The target is a putative TPR repeat protein from Vibrio, possibly a single domain of it. The site is a mostly helical surface with a few neighbouring loops, and the starting binder, a 93-residue miniprotein, lies against it with two helices.

Target sequence: MTAKTDLDNDVWLWFSVRWQRFVDQTRFSLQKERIATEFEQLKTCALFIGYPRSGHSIYGSILDAHPDMLVAHRLDALACVGKKPDMKKLGYLIKRNSERFAQNSRMLTGYAYDIDTGWQGKHRNLVAVADQEGKRTTLKLGENPELIETLLGQDKPMVKFIHITRNPFDNIATWSRRMGRSLEYTTDKYLELCRYNKEIISRLPENRVVTLRHEDLIDDFESTVGTLLDYLELEKDPHIIAKCRESVYSSPNQSRNKVNWSPDLVHRVETEIQAFDFMRHYHFGN

Starting binder: MEDLKEILKILREFKKELKKKPKKTEKEFKEDRKEEIKEARNSGSSQKEIDEVDEEYDKQEKKMSKFFKDFFELLDIVEKKLEKELKKEKKKS

In silico complex, binder last:
């Protein structure tokens, strides 16, 4: 009985996000002048790139808990970008998604953290917005690399990228179990994303991408969050940071141990990840 | 006129995206249904319990199919009205 409920929720969540995005794009188009003024002071639009099950949702939830930032959940903001991006439209779509997610959907996903700062889905001074989509952004930029230059050319807001990594053996194991697909199939998909992200990052200035490890959030929380807040030019408020820490588990989930890895597949993954600077320090043993 | 063109573009892109998902969802739905019934039989569920699972999947499949069909029909009506208004505006110029 529980599996049926999860499938139904996924379908209607998928539709709900796209319907809401359609409604909001239409509203922005009809009220463009009024709505756009709300985003004149917006400094940063951050786009997540990465991998399903890498832990980007906890980073997104931490950022959304900040009084000066809103983070969309599964918006796929780049689907709304034309040849000439309207960054104020993107800011509006992100804001609306974040507000609705905090009010109605946050508890349904099971991976969105409810952090009791009072600011998730709300803002004081909207300095930054983000879309925590990850995989779809990686695929779109990999398939349309010219869009990278277009996004980098934007000012007010400036586009920045957030790349979250996790030990590939934990990431592949968790993702494989969620998809109901073999470790080998999931490995192929995971390495494809690694190749796209390598190419994407190679086209970005150093100050327009940050790579953060899922494990560091758990092992070195304050430093990791501090780095992220500095990157986004957000105030480091110790009270906000402390509240976020209360929501983070004390140890990583090493899901690699919950599945049977063949020695050949372990060797393949350890070999192939050497092609990626952001993965070279990972290994099956830790 | 620019508003009409932009709204029509947004609508057409939305319709295009919606057409892709129903097909994938039907496949996933059938696979989940098959697996849940298999698990119920293997765990010793009564035939009544299995029938209730099957009936619930039928209800959800019908609800989903009807919603998307009705929704596409609505979007088609709206698209046709927007196309008519855009054509009317071009005639005035």
């Amino acid at each position: 009985m529980t599996a049926k409920t999860d499938l139904d929720n996924d379908v209607w969540l998928w539709f709900s996000v796209r319907w809401q995005r359609f409604v909001d794009q239409t509203r922005f188009s009809l009220q463009k002048e009024r709505i756009a003024t709300e985003f004149e002071q917006l400094k940063t639009c951050a786009l997540f790139i990465g991998y399903p099950r890498s832990g980007h949702s906890i980073y997104g939830s931490i950022l959304d808990a900040h009084p000066d930032m809103l983070v969309a959940h599964r918006l796929d903001a780049l689907a709304c970008v034309g040849k000439k991006p309207d960054m104020k439209k993107l800011g509006y779509l992100i804001k609306r998604n974040s507000e609705r997610f905090a009010q109605n959907s946050r508890m349904l996903t099971g991976y969105a953290y409810d952090i009791d700062t009072g600011w998730q889905g709300k803002h004081r001074n909207l300095v930054a917005v983000a879309d925590q989509e990850g995989k779809r952004t990686t695929l779109k930029l990999g398939e349309n690399p010219e869009l990278i230059e277009t996004l980098l050319g934007q000012d007010k807001p400036m586009v920045k990228f957030i790349h979250i990594t996790r030990n590939p053996f934990d990431n592949i194991a968790t993702w494989s179990r969620r998809m109901g697909r073999s470790l080998e199939y999931t490995t192929d998909k995971y390495l494809e994303l690694c190749r796209y992200n390598k190419e994407i990052i190679s086209r970005l200035p150093e100050n327009r991408v940050v790579t953060l490890r899922h494990e560091d959030l758990i092992d070195d929380f304050e430093s990791t969050v501090g780095t992220l807040l500095d990157y986004l030019e957000l105030e480091k408020d110790p009270h906000i940071i402390a509240k976020c820490r209360e929501s983070v588990y004390s140890s990583p989930n090493q899901s690699r141990n919950k599945v049977n890895w063949s020695p050949d597949l372990v060797h393949r993954v350890e070999t192939e990840i050497q092609a990626f600077d952001f993965m070279r320090h990972y290994h099956f043993g830790n | 006129m620019e508003d009409l063109k932009e709204i029509l573009k947004i609508l057409r892109e939305f319709k295009k995206e919606l057409k892709k998902k129903p097909k994938k969802t039907e496949k996933e739905f059938k696979e989940d249904r098959k697996e849940e019934i298999k698990e119920a039989r293997n765990s010793g569920s009564s035939q009544k319990e299995i029938d209730e699972v099957d009936e619930e999947y039928d209800k959800q499949e019908k609800k989903m199919s009807k919603f998307f069909k009705d929704f596409f029909e609505l979007l088609d009506i709206v698209e046709k009205k927007l196309e008519k208004e855009l054509k009317k505006e071009k005639k005035k110029s």

All structures and binding outcomes here are computed, not measured. Each trial alters the template, meaning the best design so far, and is compared with it. Changes always refer to binder residues.

Is binding impaired by F67I with F71Q? Yes, it is predicted to weaken. In the template's second helix, Phe67 rests on the target's Trp12 and Phe15, and Phe71 on its Phe15 and Trp19. The variant has no reliable pose. Removing both rings may leave this aromatic patch poorly covered, and the template stays.

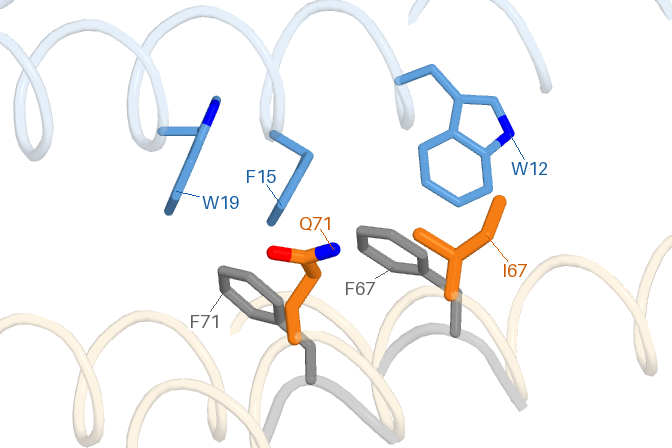
F67I and F71Q, overlaid on the template's pose near target Trp12, Phe15 and Trp19, with old side chains gray, new ones orange and target residues blue. These views use one predicted model apiece and draw its polar contacts as dashes; the text goes by what most predictions agree on, which may be fewer bonds.

Compared with the template, does L18W with F71W improve binding? No, predicted binding declines sharply. Leu18, in the binder's first helix, sits against the target's Trp14 and Phe15, the latter shared with binder Phe71. Two bulky tryptophans may crowd this area, though the model cannot place the variant with confidence.

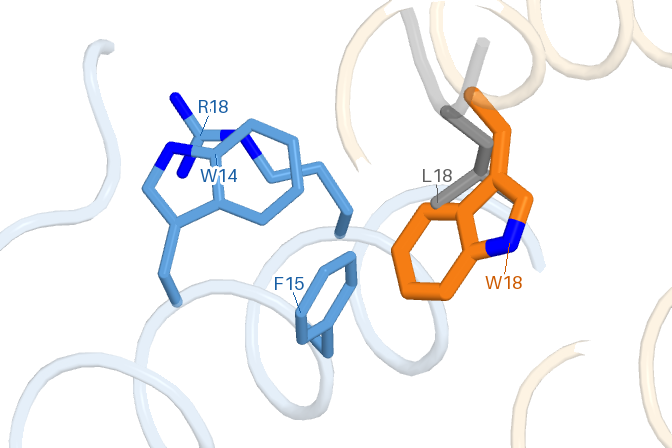
L18W beside target Trp14, Phe15 and Arg18.

Does the L11T variant represent an improvement? No, a predicted regression. The binder's Leu11 packs against target Phe22, which threonine only grazes. New contacts elsewhere, including a salt bridge from binder Lys63 to target Asp8, do not compensate. The Phe22 ring appears to need a longer nonpolar partner.

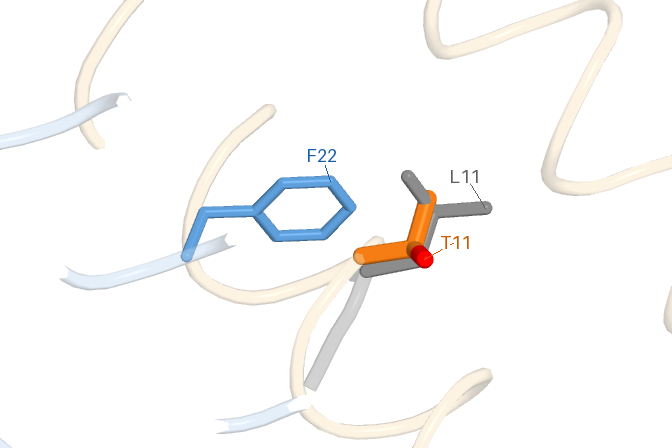
L11T beside target Phe22.

Is binding impaired by I10N, F14L, K21Y and D58N together? Yes, severely, the model predicts. Binder Ile10 lies on the target's Phe22 and Gln25, Phe14 on its Arg18, Trp19 and Phe22, and Lys21 on its Trp14; Asp58 has no stable contact. With no dependable pose, the loss cannot be assigned to one change.

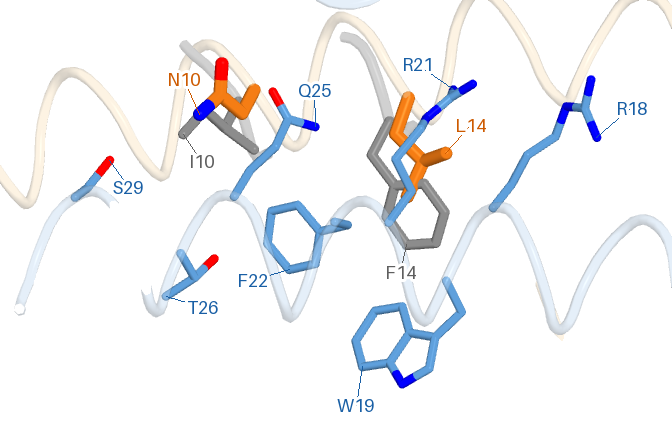
F14L and I10N among target Arg18, Trp19, Phe22 and Gln25.

Does F14M alone bind better than the template? No, computed binding declines, and the pose becomes uncertain. Methionine is hydrophobic but flexible, and probably cannot replace the broad, flat face that binder Phe14 offers the target's Arg18, Trp19 and Phe22.

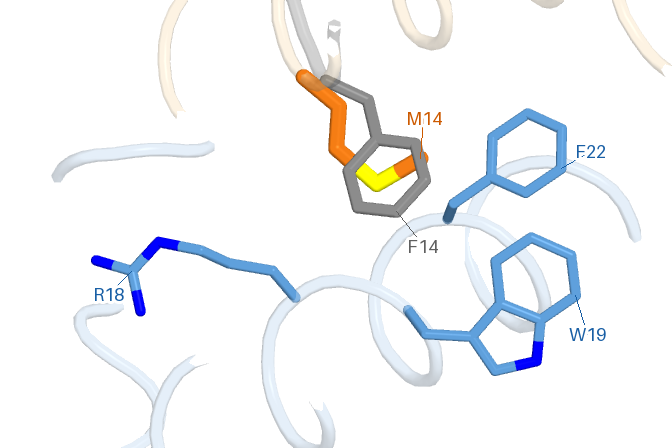
F14M among target Arg18, Trp19 and Phe22.

Is the variant with F67W and F68Y an improvement? No, a large predicted regression. Binder Phe67 covers target Trp12 and Phe15, while Phe68 just brushes that same Phe15. Both replacements add bulk and a polar group, which may fit badly here, but no trustworthy pose emerges to confirm it.

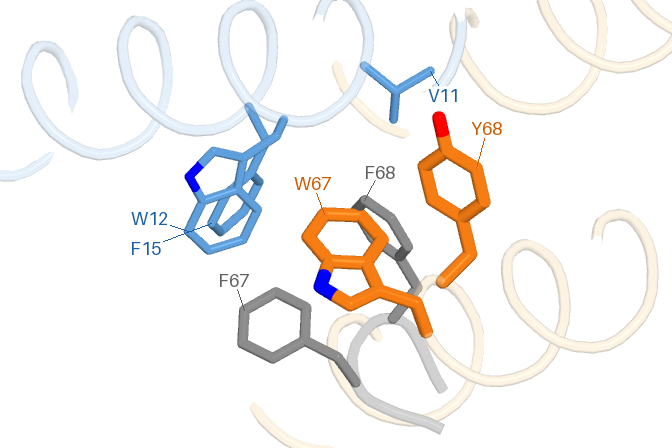
F67W and F68Y near target Val11, Trp12 and Phe15.

Do I10N and Q60T impair binding? Yes, according to the prediction. Binder Asn10 keeps isoleucine's contact with target Phe22 but loses Gln25, and the shorter Thr60 scarcely reaches target Asp8, which glutamine packed against. Either loss could matter, and the starting design remains the template.

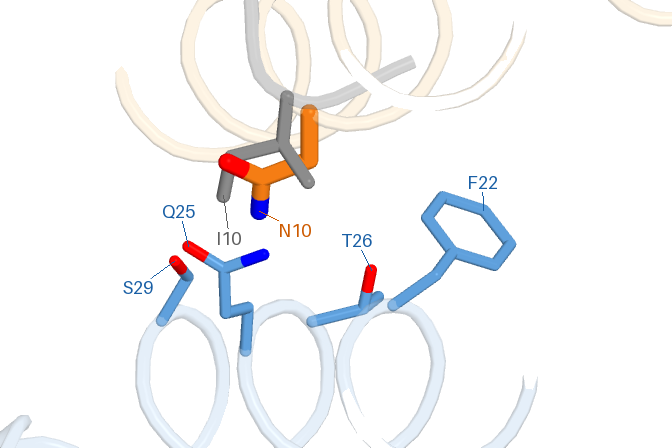
I10N near target Phe22, Gln25, Thr26 and Ser29.

Against the template, do D32A and K63R improve binding? Yes, predicted binding improves, and this becomes the template. Binder Asp32 leaned on target Leu7; alanine lightly touches that residue and the target's Met179, Gly180 and Arg181. Neither lysine nor arginine at binder position 63 holds a steady contact. The gain may be indirect, as binder Glu17, Gln60 and Phe68 now reach target Trp14, Lys4 and Val11, respectively.

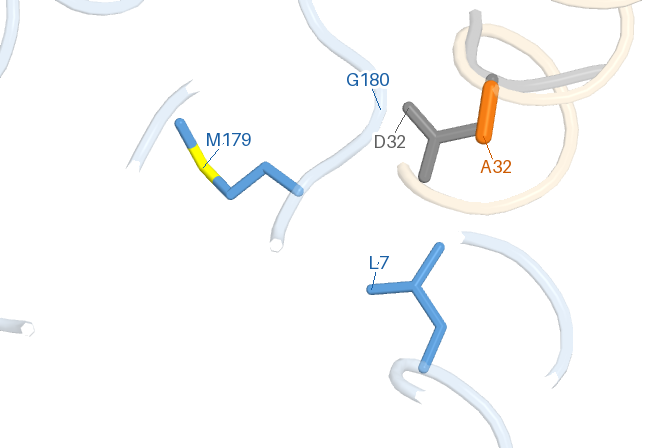
D32A near target Leu7, Met179 and Gly180.

Does combining L11A, E17D, E28R and Y57K represent an improvement? No, a steep regression in the model. Binder Ala11 almost loses target Phe22, and Lys57 gives up most of tyrosine's packing on target Lys4, a like charge. Binder Asp17 retains the salt bridges to target Arg18 and Arg21, and Arg28 adds one to target Asp10. Lost packing seems to outweigh the added charge pair.

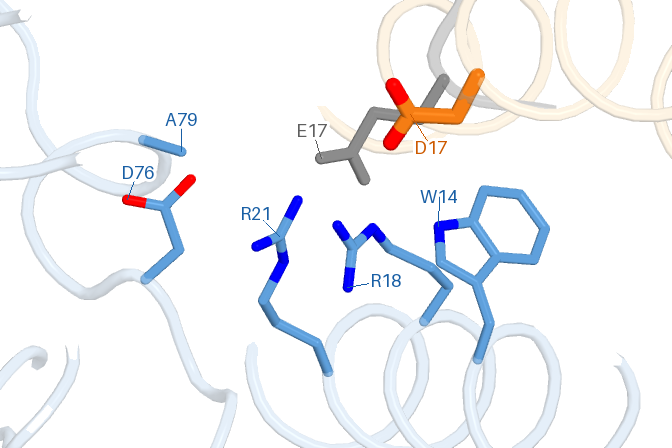
E17D near target Trp14, Arg18, Arg21 and Asp76.

Is binding impaired by K21Y with F71M? Yes, heavily, by prediction. Binder Lys21 lies on target Trp14, close to the like-charged Arg136, and Phe71 spans target Phe15 and Trp19. Both replacements could plausibly pack on these rings, yet the variant finds no convincing pose, so the contacts leave the drop unexplained.

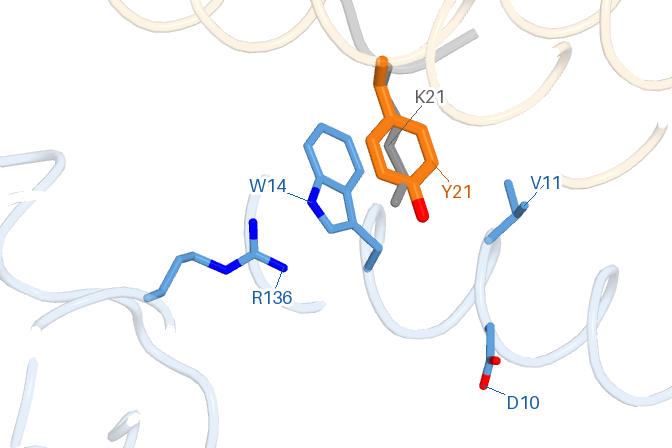
K21Y near target Val11, Trp14 and Arg136.

Do I7M and M64G improve on the template's binding? No, it is expected to fall sharply. Binder Ile7 rests on target Thr26 and Leu30, and Met64 on target Val11. Glycine removes a side chain and tends to destabilize helices, making it a suspect, but the pose is unresolved and I7M may contribute.

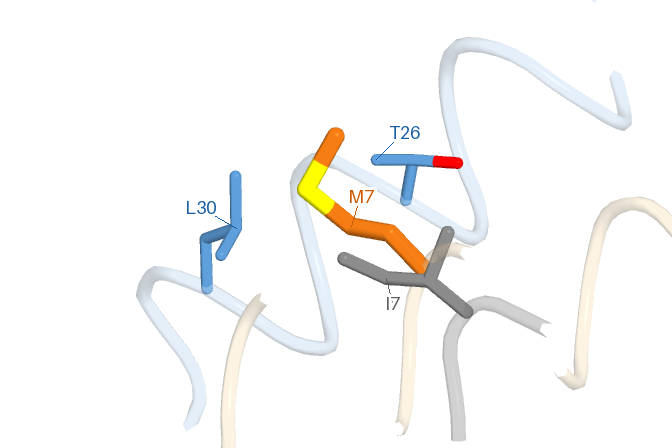
I7M beside target Thr26 and Leu30.

Is the variant with E6A, F29Y, F68L and F71L an improvement? No, a major predicted regression. Binder position 6 still only skims target Ser29, while Tyr29 stays on target Leu7 and hydrogen-bonds to Asp8. However, binder Leu68 loses target Val11, Leu71 loses target Trp19, and the salt bridge from binder Glu31 to target Arg181 disappears. These losses together may account for the decline.

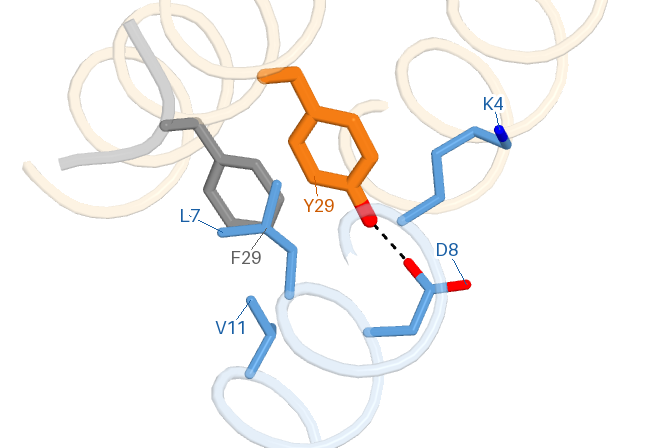
F29Y near target Lys4, Leu7, Asp8 and Val11.

Is binding impaired by K24E with F29Q? Not at all; it is predicted to strengthen, and both changes enter the template. Binder position 24 has no lasting contact either way, and Gln29 merely brushes target Leu7, where phenylalanine packed on Leu7 and Asp8. Binder Phe68, meanwhile, gains target Trp12 and Trp14, so the benefit may come from the helices settling differently.

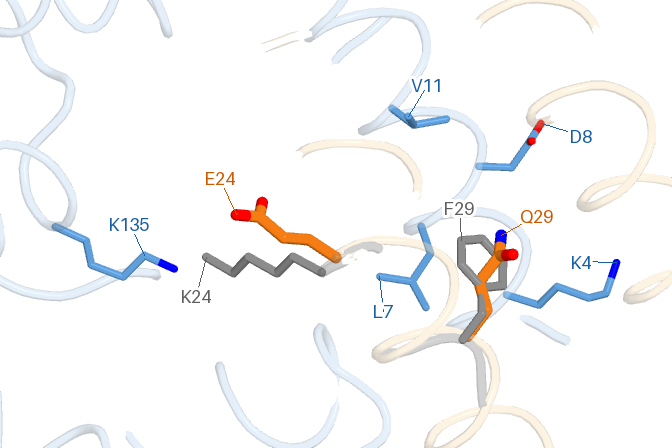
F29Q and K24E near target Leu7, Asp8, Val11 and Lys135.

Compared with this template, do E17Q and A32V improve binding? No, modelled binding declines. Binder Gln17 still lies on target Trp14 and is spared repulsion from Asp76, but forfeits the salt bridges to Arg18 and Arg21. Binder Val32, like alanine, touches the target only lightly, and contacts around target Lys4 rearrange. The lost charge is the likelier cause, though it is not tested alone.

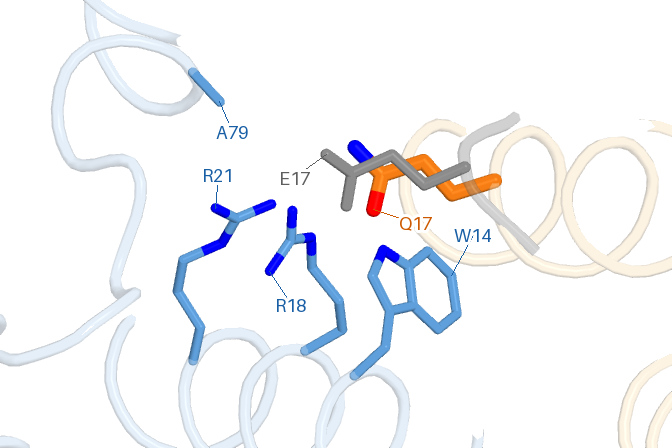
E17Q near target Trp14, Arg18 and Arg21.

Does F71M by itself represent an improvement? Yes, a predicted improvement, and it is carried forward. Methionine keeps target Phe15 but releases Trp19, while binder Ile7, Phe14 and Thr25 gain target Phe22, Phe15 and Leu7, respectively. A few other contacts lapse. Its flexibility may let the first helix sit more closely, although the same change fared badly alongside K21Y in an earlier template.

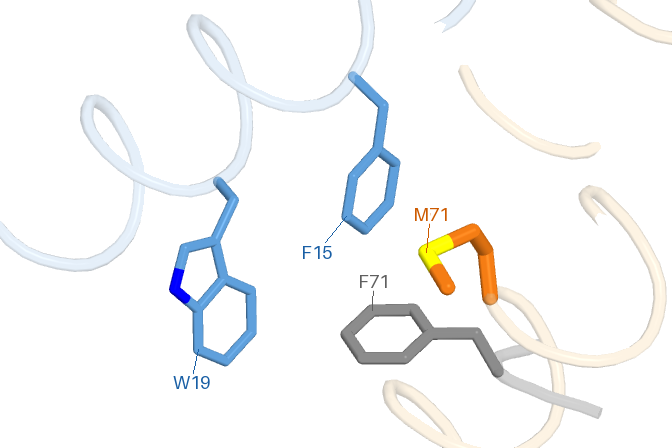
F71M beside target Phe15 and Trp19.

Is binding impaired by I10D, E13D, K21Y and E31G? No, it is enhanced in the prediction, and the changes are kept. Binder Asp10 preserves contact with target Phe22 and Gln25 and adds a salt bridge to Lys89, which neutral asparagine could not form. Binder Tyr21 covers target Val11 and Trp14 and removes a positive charge near Arg136. Binder Asp13 makes no steady contact, and Gly31 surrenders glutamate's bonds to target Arg181 and Tyr185. Binder Glu6 newly engages target Ser29 and Lys32. No single change can claim the gain.

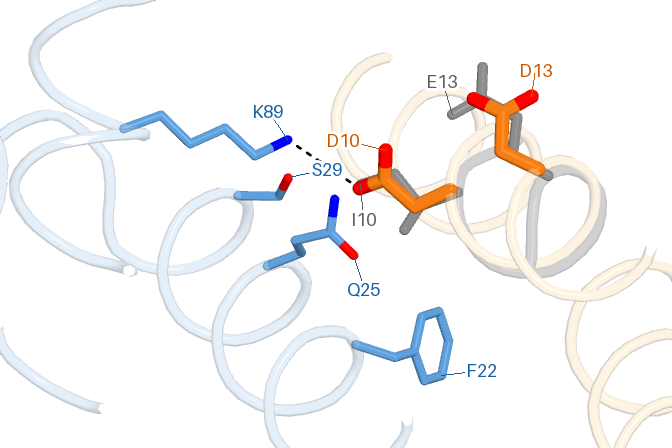
I10D and E13D near target Phe22, Gln25, Ser29 and Lys89.

This design is the best overall, with a confidently modelled interface and predicted binding far above that of the start.

Final binder: MEDLKEILKDLRDFKKELKKYPKETEKEQKGARKEEIKEARNSGSSQKEIDEVDEEYDKQEKRMSKFFKDMFELLDIVEKKLEKELKKEKKKS

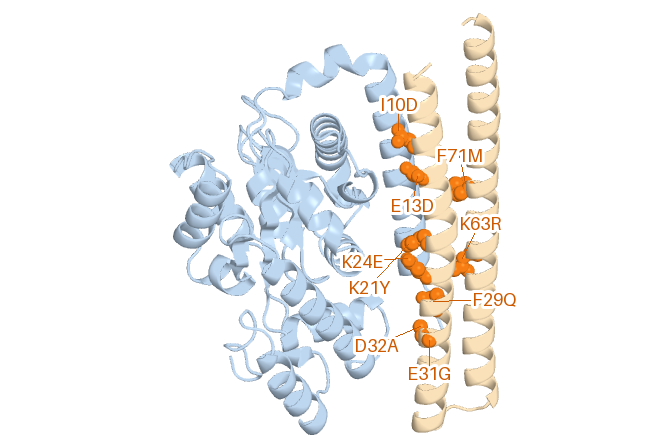
The final complex, with the target pale blue, the binder pale orange and side chains that differ from the start as orange spheres.

The predictions favor a binder that covers the target's Val11, Trp12, Trp14, Phe15, Trp19 and Phe22 with well-fitted hydrophobic side chains. Single changes support phenylalanine at binder position 14, leucine at 11 and methionine at 71. Binder Ile7, Leu18, Tyr21, Met64, Phe67 and Phe68 extend that surface, with Leu75 and Val78 also reaching target Trp19, though their individual worth is less certain.

Around this core, the models favor complementary charges: binder Glu17 facing target Arg18 and Arg21, Asp10 facing Lys89, Glu6 facing Lys32, Glu35 facing Arg181, Glu36 facing Lys4 and Arg63 facing Asp8. They argue against shrinking binder Leu11 or replacing Phe14 and, from combined changes only, against tryptophans in the core, glycine at 64 and a neutral residue at 17. Context matters too: K21Y and F71M are predicted to do badly together in one template, yet both belong to the best design.